# Tuning a Nanobody Against a YlxR Family Protein

The target was a YlxR family protein from a Thermoleophilaceae bacterium.

Target sequence: MGLGGGPDAIATPTRLCLGCRRPLPKSELLRLVAGDGEIAVDPAARRPGRGAYLCRRPECLGEAVRRRAFARALRAPVNIPEKTLDWIGQWQRSAYTR

Starting nanobody, numbered sequentially rather than by an antibody scheme: QVQLVESGGGSVQAGGSLRLSCAASGYTSSIFTMAWFRQAPGKGDERVAVIYGSSGDTNYADSVKGRFTISQDNAKNTVYLQMNSLKPEDTALYYCASNTRIAPYLFQYNWGQGTQVTVSS

Predicted structure:
């Protein structure tokens, strides 16, 4: 049955994580965009263009790269600058204790 | 086993300077970054400075730009934080962290215990 009882909670928009392919609320994902052949972070989700999304799991960046998922999703060849890698890592760990 | 040991903390009056050191040992993987974090009473952690292991590039939090300088020695096993023009709001537990590359796109943080910095007016 495709129609069951719906939850009372307000639904939020979801997107697939490029690494694990799980649907997650947009608030749990980091939006990435392509600019000048490079991947840039868009945490406020305000930059124009196609977006790609990652969740906080640290393995998902490598999975997305291994499958060439960024180039496919952003419809451009892209590389990931050192500062973008650092930013993603910090964001993925932002709730971690030191 | 990776170990990070901070030193150089203490008390200083506003406008003063301190130099923190972080000695690192036990690495079997390449270092991506070394960084200094601080935790002030009633606030969350803030990364105040980072140095990238391969490029040597640095970056700073806006709150410390122009006053703090991160550096490392030639062997890259010790990092420093030179803190100038200190303000009372810089009072915090300062701790260093390393981020090592354990796979091409997978990283692991290691943390020190921290050293207290207290800036009185």
């Amino acid at each position: 049955m495709g129609l069951g009882g719906g939850p009372d909670a307000i639904a939020t928009p979801t997107r697939l994580c490029l690494g694990c392919r799980r649907p997650l609320p947009k608030s749990e994902l980091l939006r990435l965009v392509a600019g000048d052949g490079e991947i840039a972070v868009d945490p406020a989700a305000r930059r124009p263009g196609r977006g790609a999304y990652l969740c906080r799991r640290p393995e998902c960046l490598g999975e997305a790269v291994r499958r060439r998922a960024f180039a496919r999703a952003l419809r451009a060849p892209v590389n990931i600058p050192e500062k973008t890698l650092d930013w993603i890592g910090q964001w993925q760990r932002s709730a971690y204790t030191r | 086993q990776v170990q990070l040991v901070e030193s150089g903390g203490g008390s200083v009056q506003a406008g003063g300077s301190l130099r923190l050191s972080c000695a690192a040992s036990g690495y079997t993987s390449s270092i991506f970054t070394m960084a200094w974090f601080r935790q002030a009473p009633g606030k969350g952690d803030e990364r105040v400075a980072v140095i990238y292991g391969s490029s040597g590039d640095t970056n700073y939090a806006d709150s410390v730009k122009g006053r703090f300088t991160i550096s490392q020695d030639n062997a890259k096993n010790t990092v420093y934080l030179q803190m100038n023009s200190l303000k009372p709001e810089d009072t915090a537990l300062y701790y260093c962290a390393s981020n090592t590359r354990i796979a091409p796109y997978l990283f692991q943080y290691n943390w020190g215990q921290g050293t207290q910095v207290t800036v009185s007016s």

All structures and binding outcomes here were predicted by a model, and none was measured in an experiment.

## CDR1, CDR2 and the target helix around E82

The first mutant carried G53T, at a CDR2 glycine that had no stable contact with the target. It was a far poorer predicted binder than the starting design, and the model could not place it with confidence. Contacts did not explain this, though the loop, with the neighboring residues it had, may have struggled to accommodate a branched side chain.

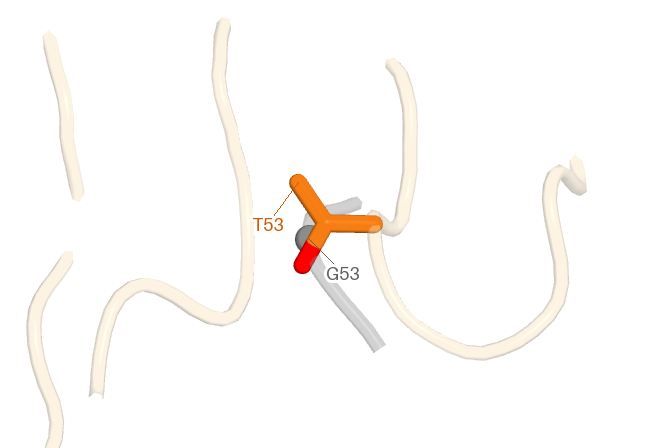
G53T, with no target residue near enough to draw; close-ups show the old side chain in gray, the new one in orange and target residues in blue. Here and below, any dashes link polar atoms that lie close in one sampled model; some don't hold up in repeat predictions, and the text doesn't count them.

Y52F removed the hydroxyl from the adjacent tyrosine, which lay against target E82, K83 and D86 and hydrogen-bonded to D86. Predicted binding was about the same, so the starting design was retained. F52 still met E82 and D86, and binder F107 settled against target L85. Binder S55 lost its hydrogen bond to E82, but binder D57 also lost its unfavorable proximity to that acidic residue, so gains and losses may have balanced.

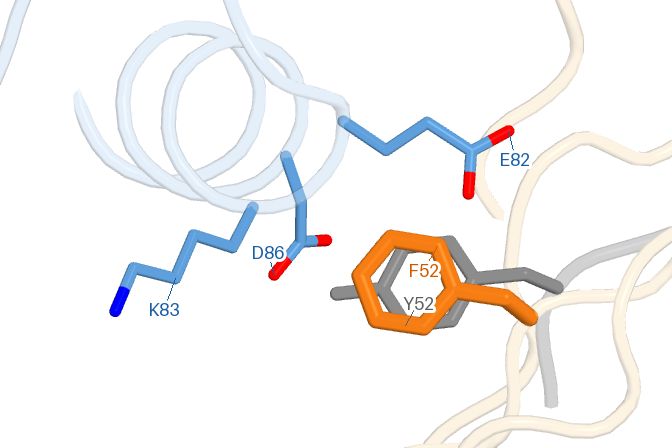
Y52F beside target E82, K83 and D86.

F32Y and Y109T were tried together. In CDR1, F32 rested on target E82, L85 and D86, while Y109 in CDR3 hydrogen-bonded to target Q90 and leaned on R93. The result was a much poorer predicted binder with no reliable pose. Either burying a new hydroxyl or losing the ring beside R93 could have been responsible.

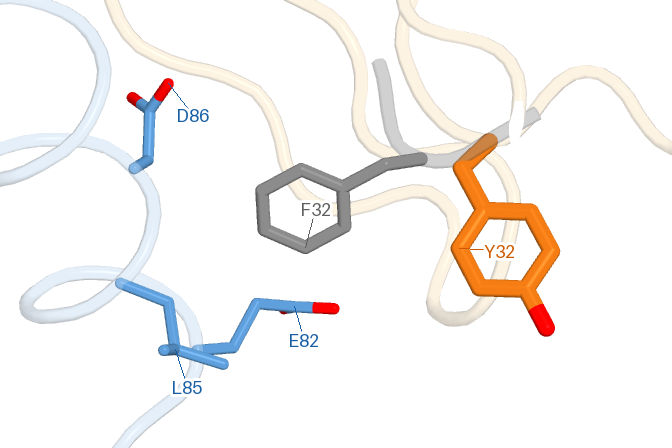
F32Y overlaid on the earlier design's pose, with target E82, L85 and D86.

F32L changed only the ring that covered target E82, L85 and D86. This mutant was also a far poorer predicted binder than the starting design, and its placement was uncertain. Leucine is hydrophobic but smaller and not flat, which suggested that the site depended on shape as well as greasiness.

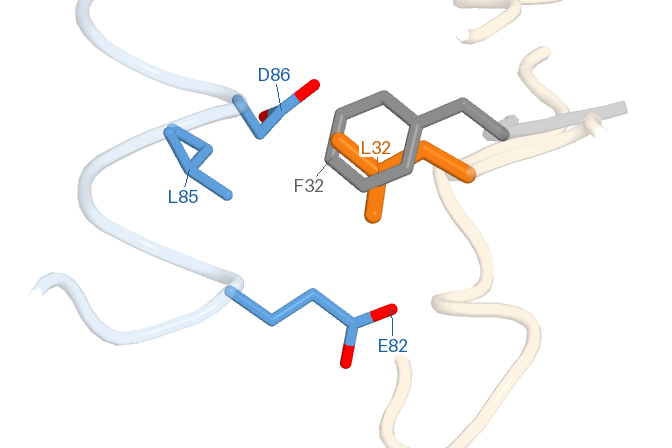
F32L beside target E82, L85 and D86.

Back in CDR2, Y52G removed the side chain lying across target E82, K83 and D86, and S54T enlarged a serine that only grazed E82. Together they made a much poorer predicted binder, for which no convincing complex emerged. Loss of the ring was a plausible cause, although its effect could not be separated from that of S54T.

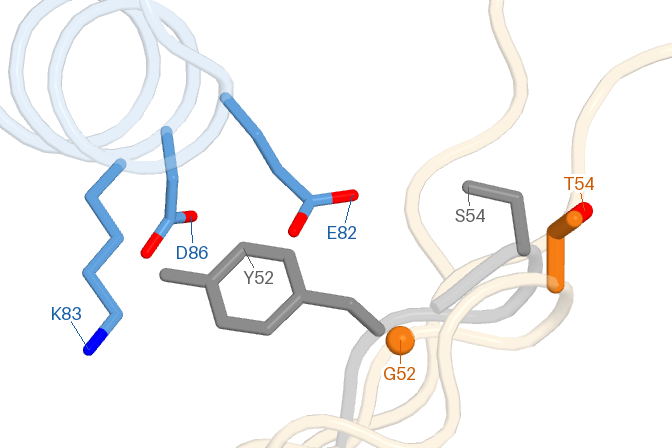
Y52G and S54T overlaid on the earlier design's pose, with target E82, K83 and D86.

S55L replaced a binder serine that hydrogen-bonded to target E82. Predicted binding fell far below that of the starting design, and the pose became unreliable. A leucine side chain cannot donate that bond, and it probably made a poor neighbor for a charged carboxylate.

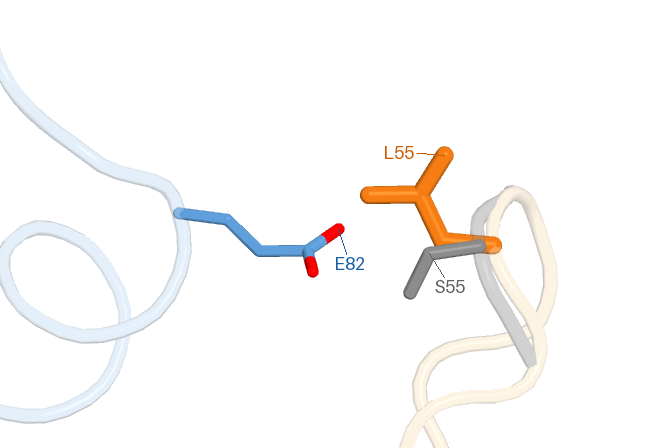
S55L overlaid on the earlier design's pose, with target E82.

T33K put a positive charge at a CDR1 position that lightly brushed target D86. It gave a far poorer predicted binder that could not be docked with confidence. Lysine can pair with aspartate, but D86 already formed a salt bridge with binder R47, and there may have been little room for another long, basic side chain.

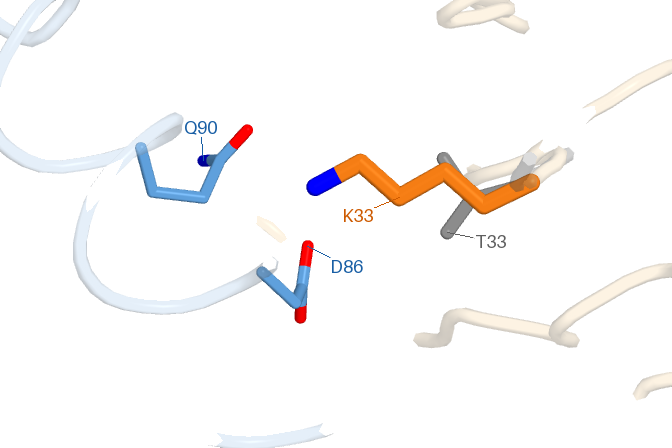
T33K overlaid on the earlier design's pose, with target D86 and Q90.

## CDR3 beside target P58

L106I shifted the branch point of a CDR3 side chain that sat against P58, in a target loop. The mutant was neither a better nor a poorer predicted binder, and it was not kept. I106 had no persistent contact, and binder Y105 lost touch with target L61, suggesting that these particular contacts contributed little.

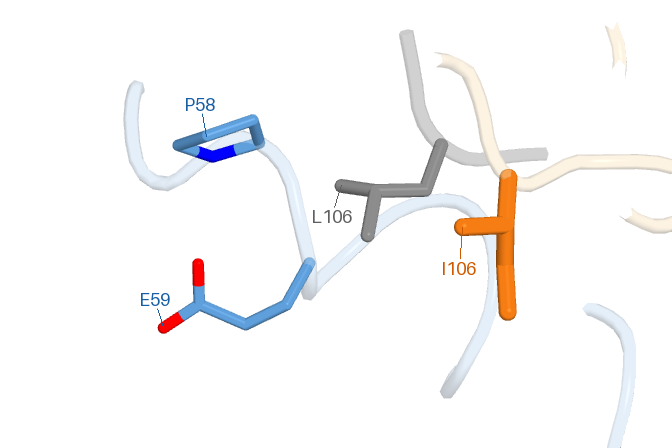
L106I beside target P58 and E59.

## The CDR2 ring and the surrounding loops

Y52W enlarged the ring facing target E82, K83 and D86, while S54D placed an acid where serine had skimmed E82. Compared with the starting design, this was a much poorer predicted binder, without a dependable pose. The bulk of tryptophan, repulsion from the acidic helix, or both may have been at fault.

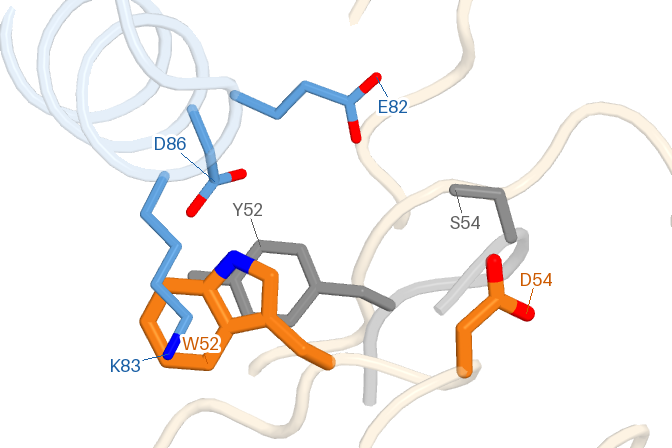
Y52W and S54D beside target E82, K83 and D86.

Another mutant combined Y52F, at the tyrosine bonded to target D86, with N99S, at a CDR3 residue that had no regular target contact. It was a better predicted binder and became the best design so far. F52 lay against target E82, K83 and D86, while S99 made no lasting contact. Since Y52F alone had changed little, N99S appeared to supply the gain, at least alongside F52. The contacts did not show how, though an effect on CDR3 shape was possible.

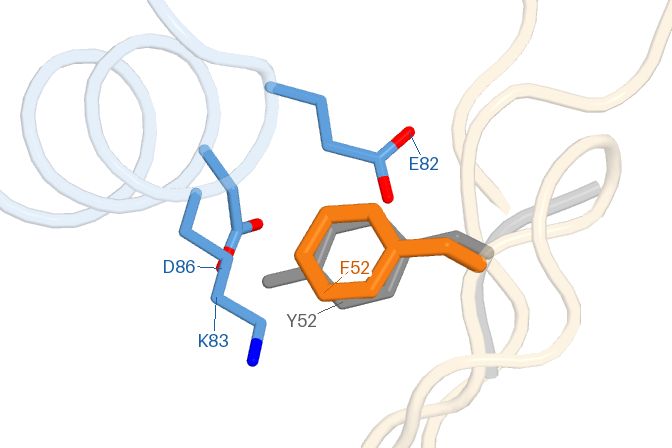
Y52F in the double mutant, with target E82, K83 and D86.

G53T was then tried on this new background, where the glycine still had no stable target contact. This time it produced a better predicted binder, and it was carried forward with F52 and S99. T53 did not engage the target either, so any benefit was probably indirect, perhaps a stiffer CDR2. The same substitution had thus given opposite results in closely related designs.

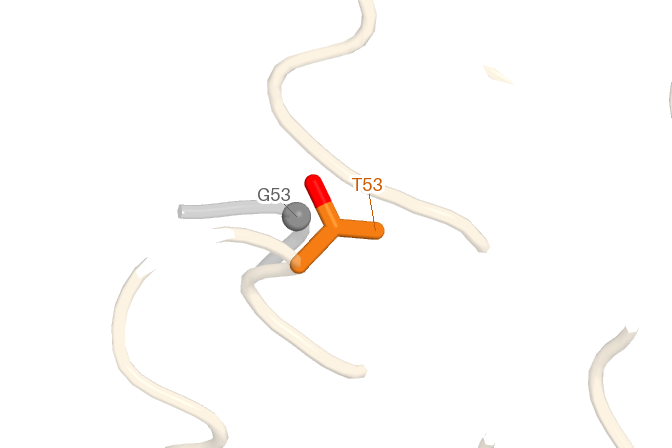
G53T, with no target residue close enough to be shown.

T33S and F107D altered binder residues that made only glancing contact with target D86 and L85, respectively. The pair yielded a far poorer predicted binder than the best design so far, with no trustworthy pose. Placing a charge beside hydrophobic L85 was a likely cost, but T33S may also have mattered.

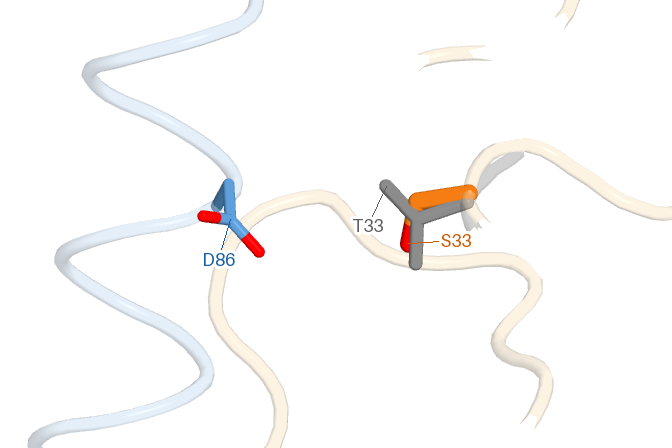
T33S overlaid on the earlier design's pose, with target D86.

F52Y restored the hydroxyl to the ring resting on target E82, K83 and D86. The reversion was a much poorer predicted binder, and the model could not settle on its position. Tyrosine had been acceptable in the starting design, but both mutants pairing Y52 with T53 fared badly. One reading was that T53 positioned the ring so that the hydroxyl no longer fitted.

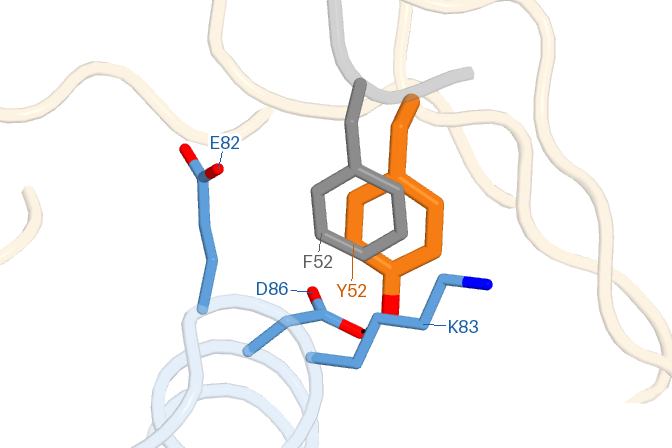
F52Y beside target E82, K83 and D86.

## Around target L85 and along the helix to R93

F107L changed the CDR3 phenylalanine that only just reached target L85. A better predicted binder resulted, and it became the best design so far. L107 fitted against L85, and binder Y109 gained a hydrogen bond to the backbone of target G89, although binder Y105 lost contact with target G62. The smaller hydrophobic side chain may have let CDR3 sit more snugly on the helix.

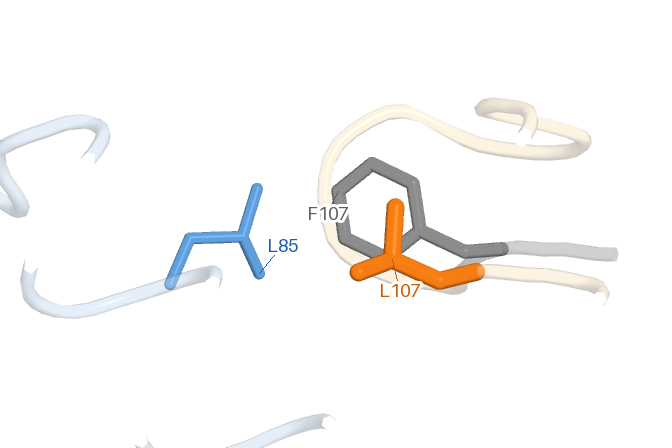
F107L beside target L85.

F32K exchanged the CDR1 ring covering target E82, L85 and D86 for a flexible, positively charged chain. This was a far poorer predicted binder. K32 merely brushed E82, binder S55 and Y109 lost their hydrogen bonds to target E82 and G89, and binder D57 no longer lay near E82. Charge complementarity apparently could not replace the ring's packing.

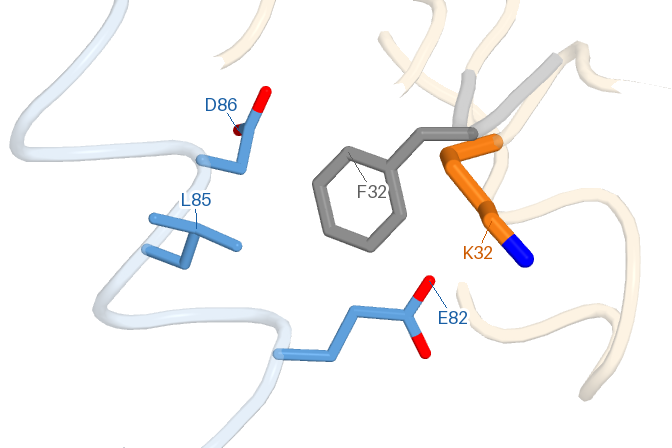
F32K beside target E82, L85 and D86.

F52W enlarged the ring on target E82, K83 and D86, and L107V shortened the side chain touching target L85. Against the best design so far, the mutant was a much poorer predicted binder with an uncertain pose. Tryptophan may have been too large or valine too short, but neither was tested alone.

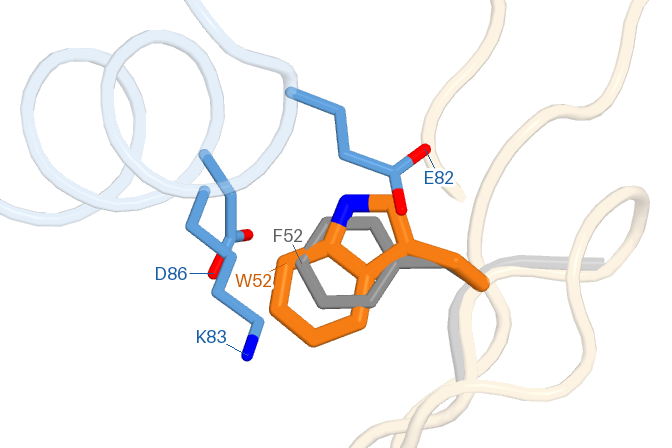
F52W overlaid on the earlier design's pose, with target E82, K83 and D86.

L107Q and Y109H both made CDR3 more polar. L107 had contacted target L85, while Y109 had bonded to the target's G89 backbone and rested against R93. Predicted binding was far poorer, and no reliable complex was found. Glutamine may have suited L85 badly, and histidine may have lacked the reach of the tyrosine hydroxyl.

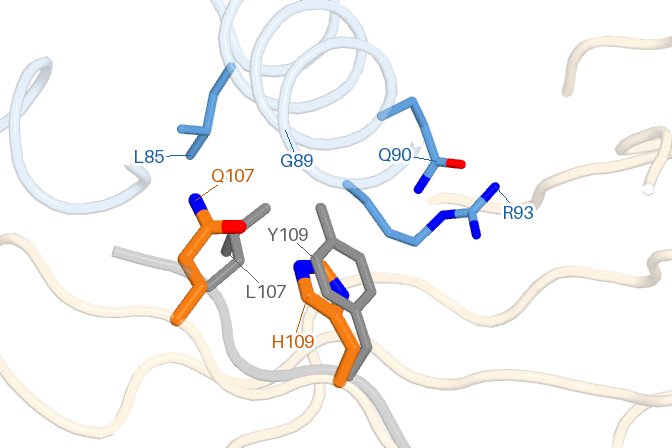
L107Q and Y109H overlaid on the earlier design's pose, with target L85, G89, Q90 and R93.

## The edge of CDR1

S30G removed a binder side chain that had no consistent contact with the target. The mutant was an about equally good predicted binder and was not adopted. G30 also stayed clear of the target, in keeping with a position outside the interface.

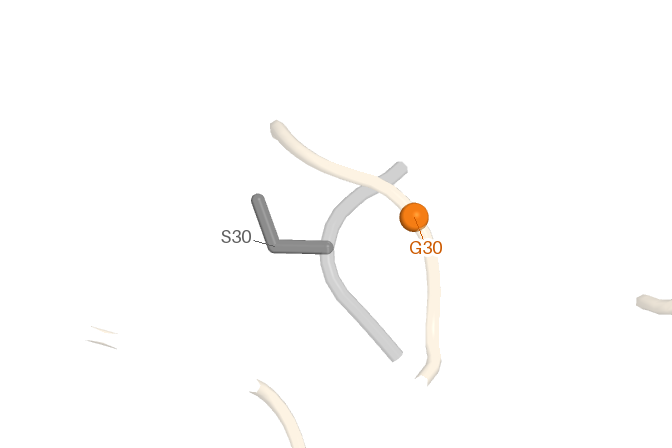
S30G, with no target residue near enough to draw.

## The whole interface

The best design overall carried Y52F, G53T, N99S and F107L. It was a far better predicted binder than the starting nanobody, although its interface was modelled with only moderate confidence.

Final sequence: QVQLVESGGGSVQAGGSLRLSCAASGYTSSIFTMAWFRQAPGKGDERVAVIFTSSGDTNYADSVKGRFTISQDNAKNTVYLQMNSLKPEDTALYYCASSTRIAPYLLQYNWGQGTQVTVSS

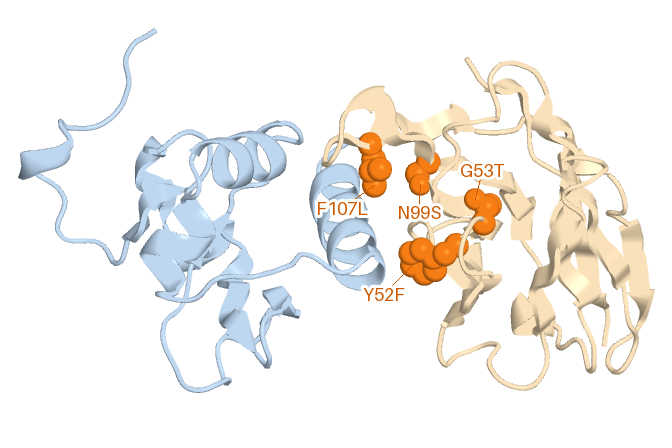
The final complex, with the target in pale blue, the binder in pale orange and the side chains that differ from the start as orange spheres.

The predictions favored a binder that covered the target helix from E82 to R93 with closely fitting, mostly hydrophobic side chains. At the acidic end, this meant phenylalanine at binder positions 32 and 52 and a small hydrogen-bond donor at 55. Farther along, it meant leucine at 107 against target L85 and tyrosine at 109 reaching the target's G89 backbone. Binder T53 and S99 appeared to help indirectly, and T53 did so only alongside F52.

Binder Y105 and L106 met a neighboring target patch of P58, L61, V65 and I80, and position 106 tolerated isoleucine. The framework also took part, though it was never varied: R47 formed a salt bridge with target D86, F37 and W111 lay against target R93, and Y95 and W111 met target R98.

The predictions disfavored leucine or lysine at binder position 32, lysine at 33, leucine at 55, and tyrosine at 52 beside T53. Less certainly, because they appeared only in double mutants, they also disfavored glycine or tryptophan at 52, an acid at 54, polar or shorter side chains at 107, and replacements for Y109. Even beside the target's acidic residues, modelled binding was better served by preserving fit than by adding positive charge.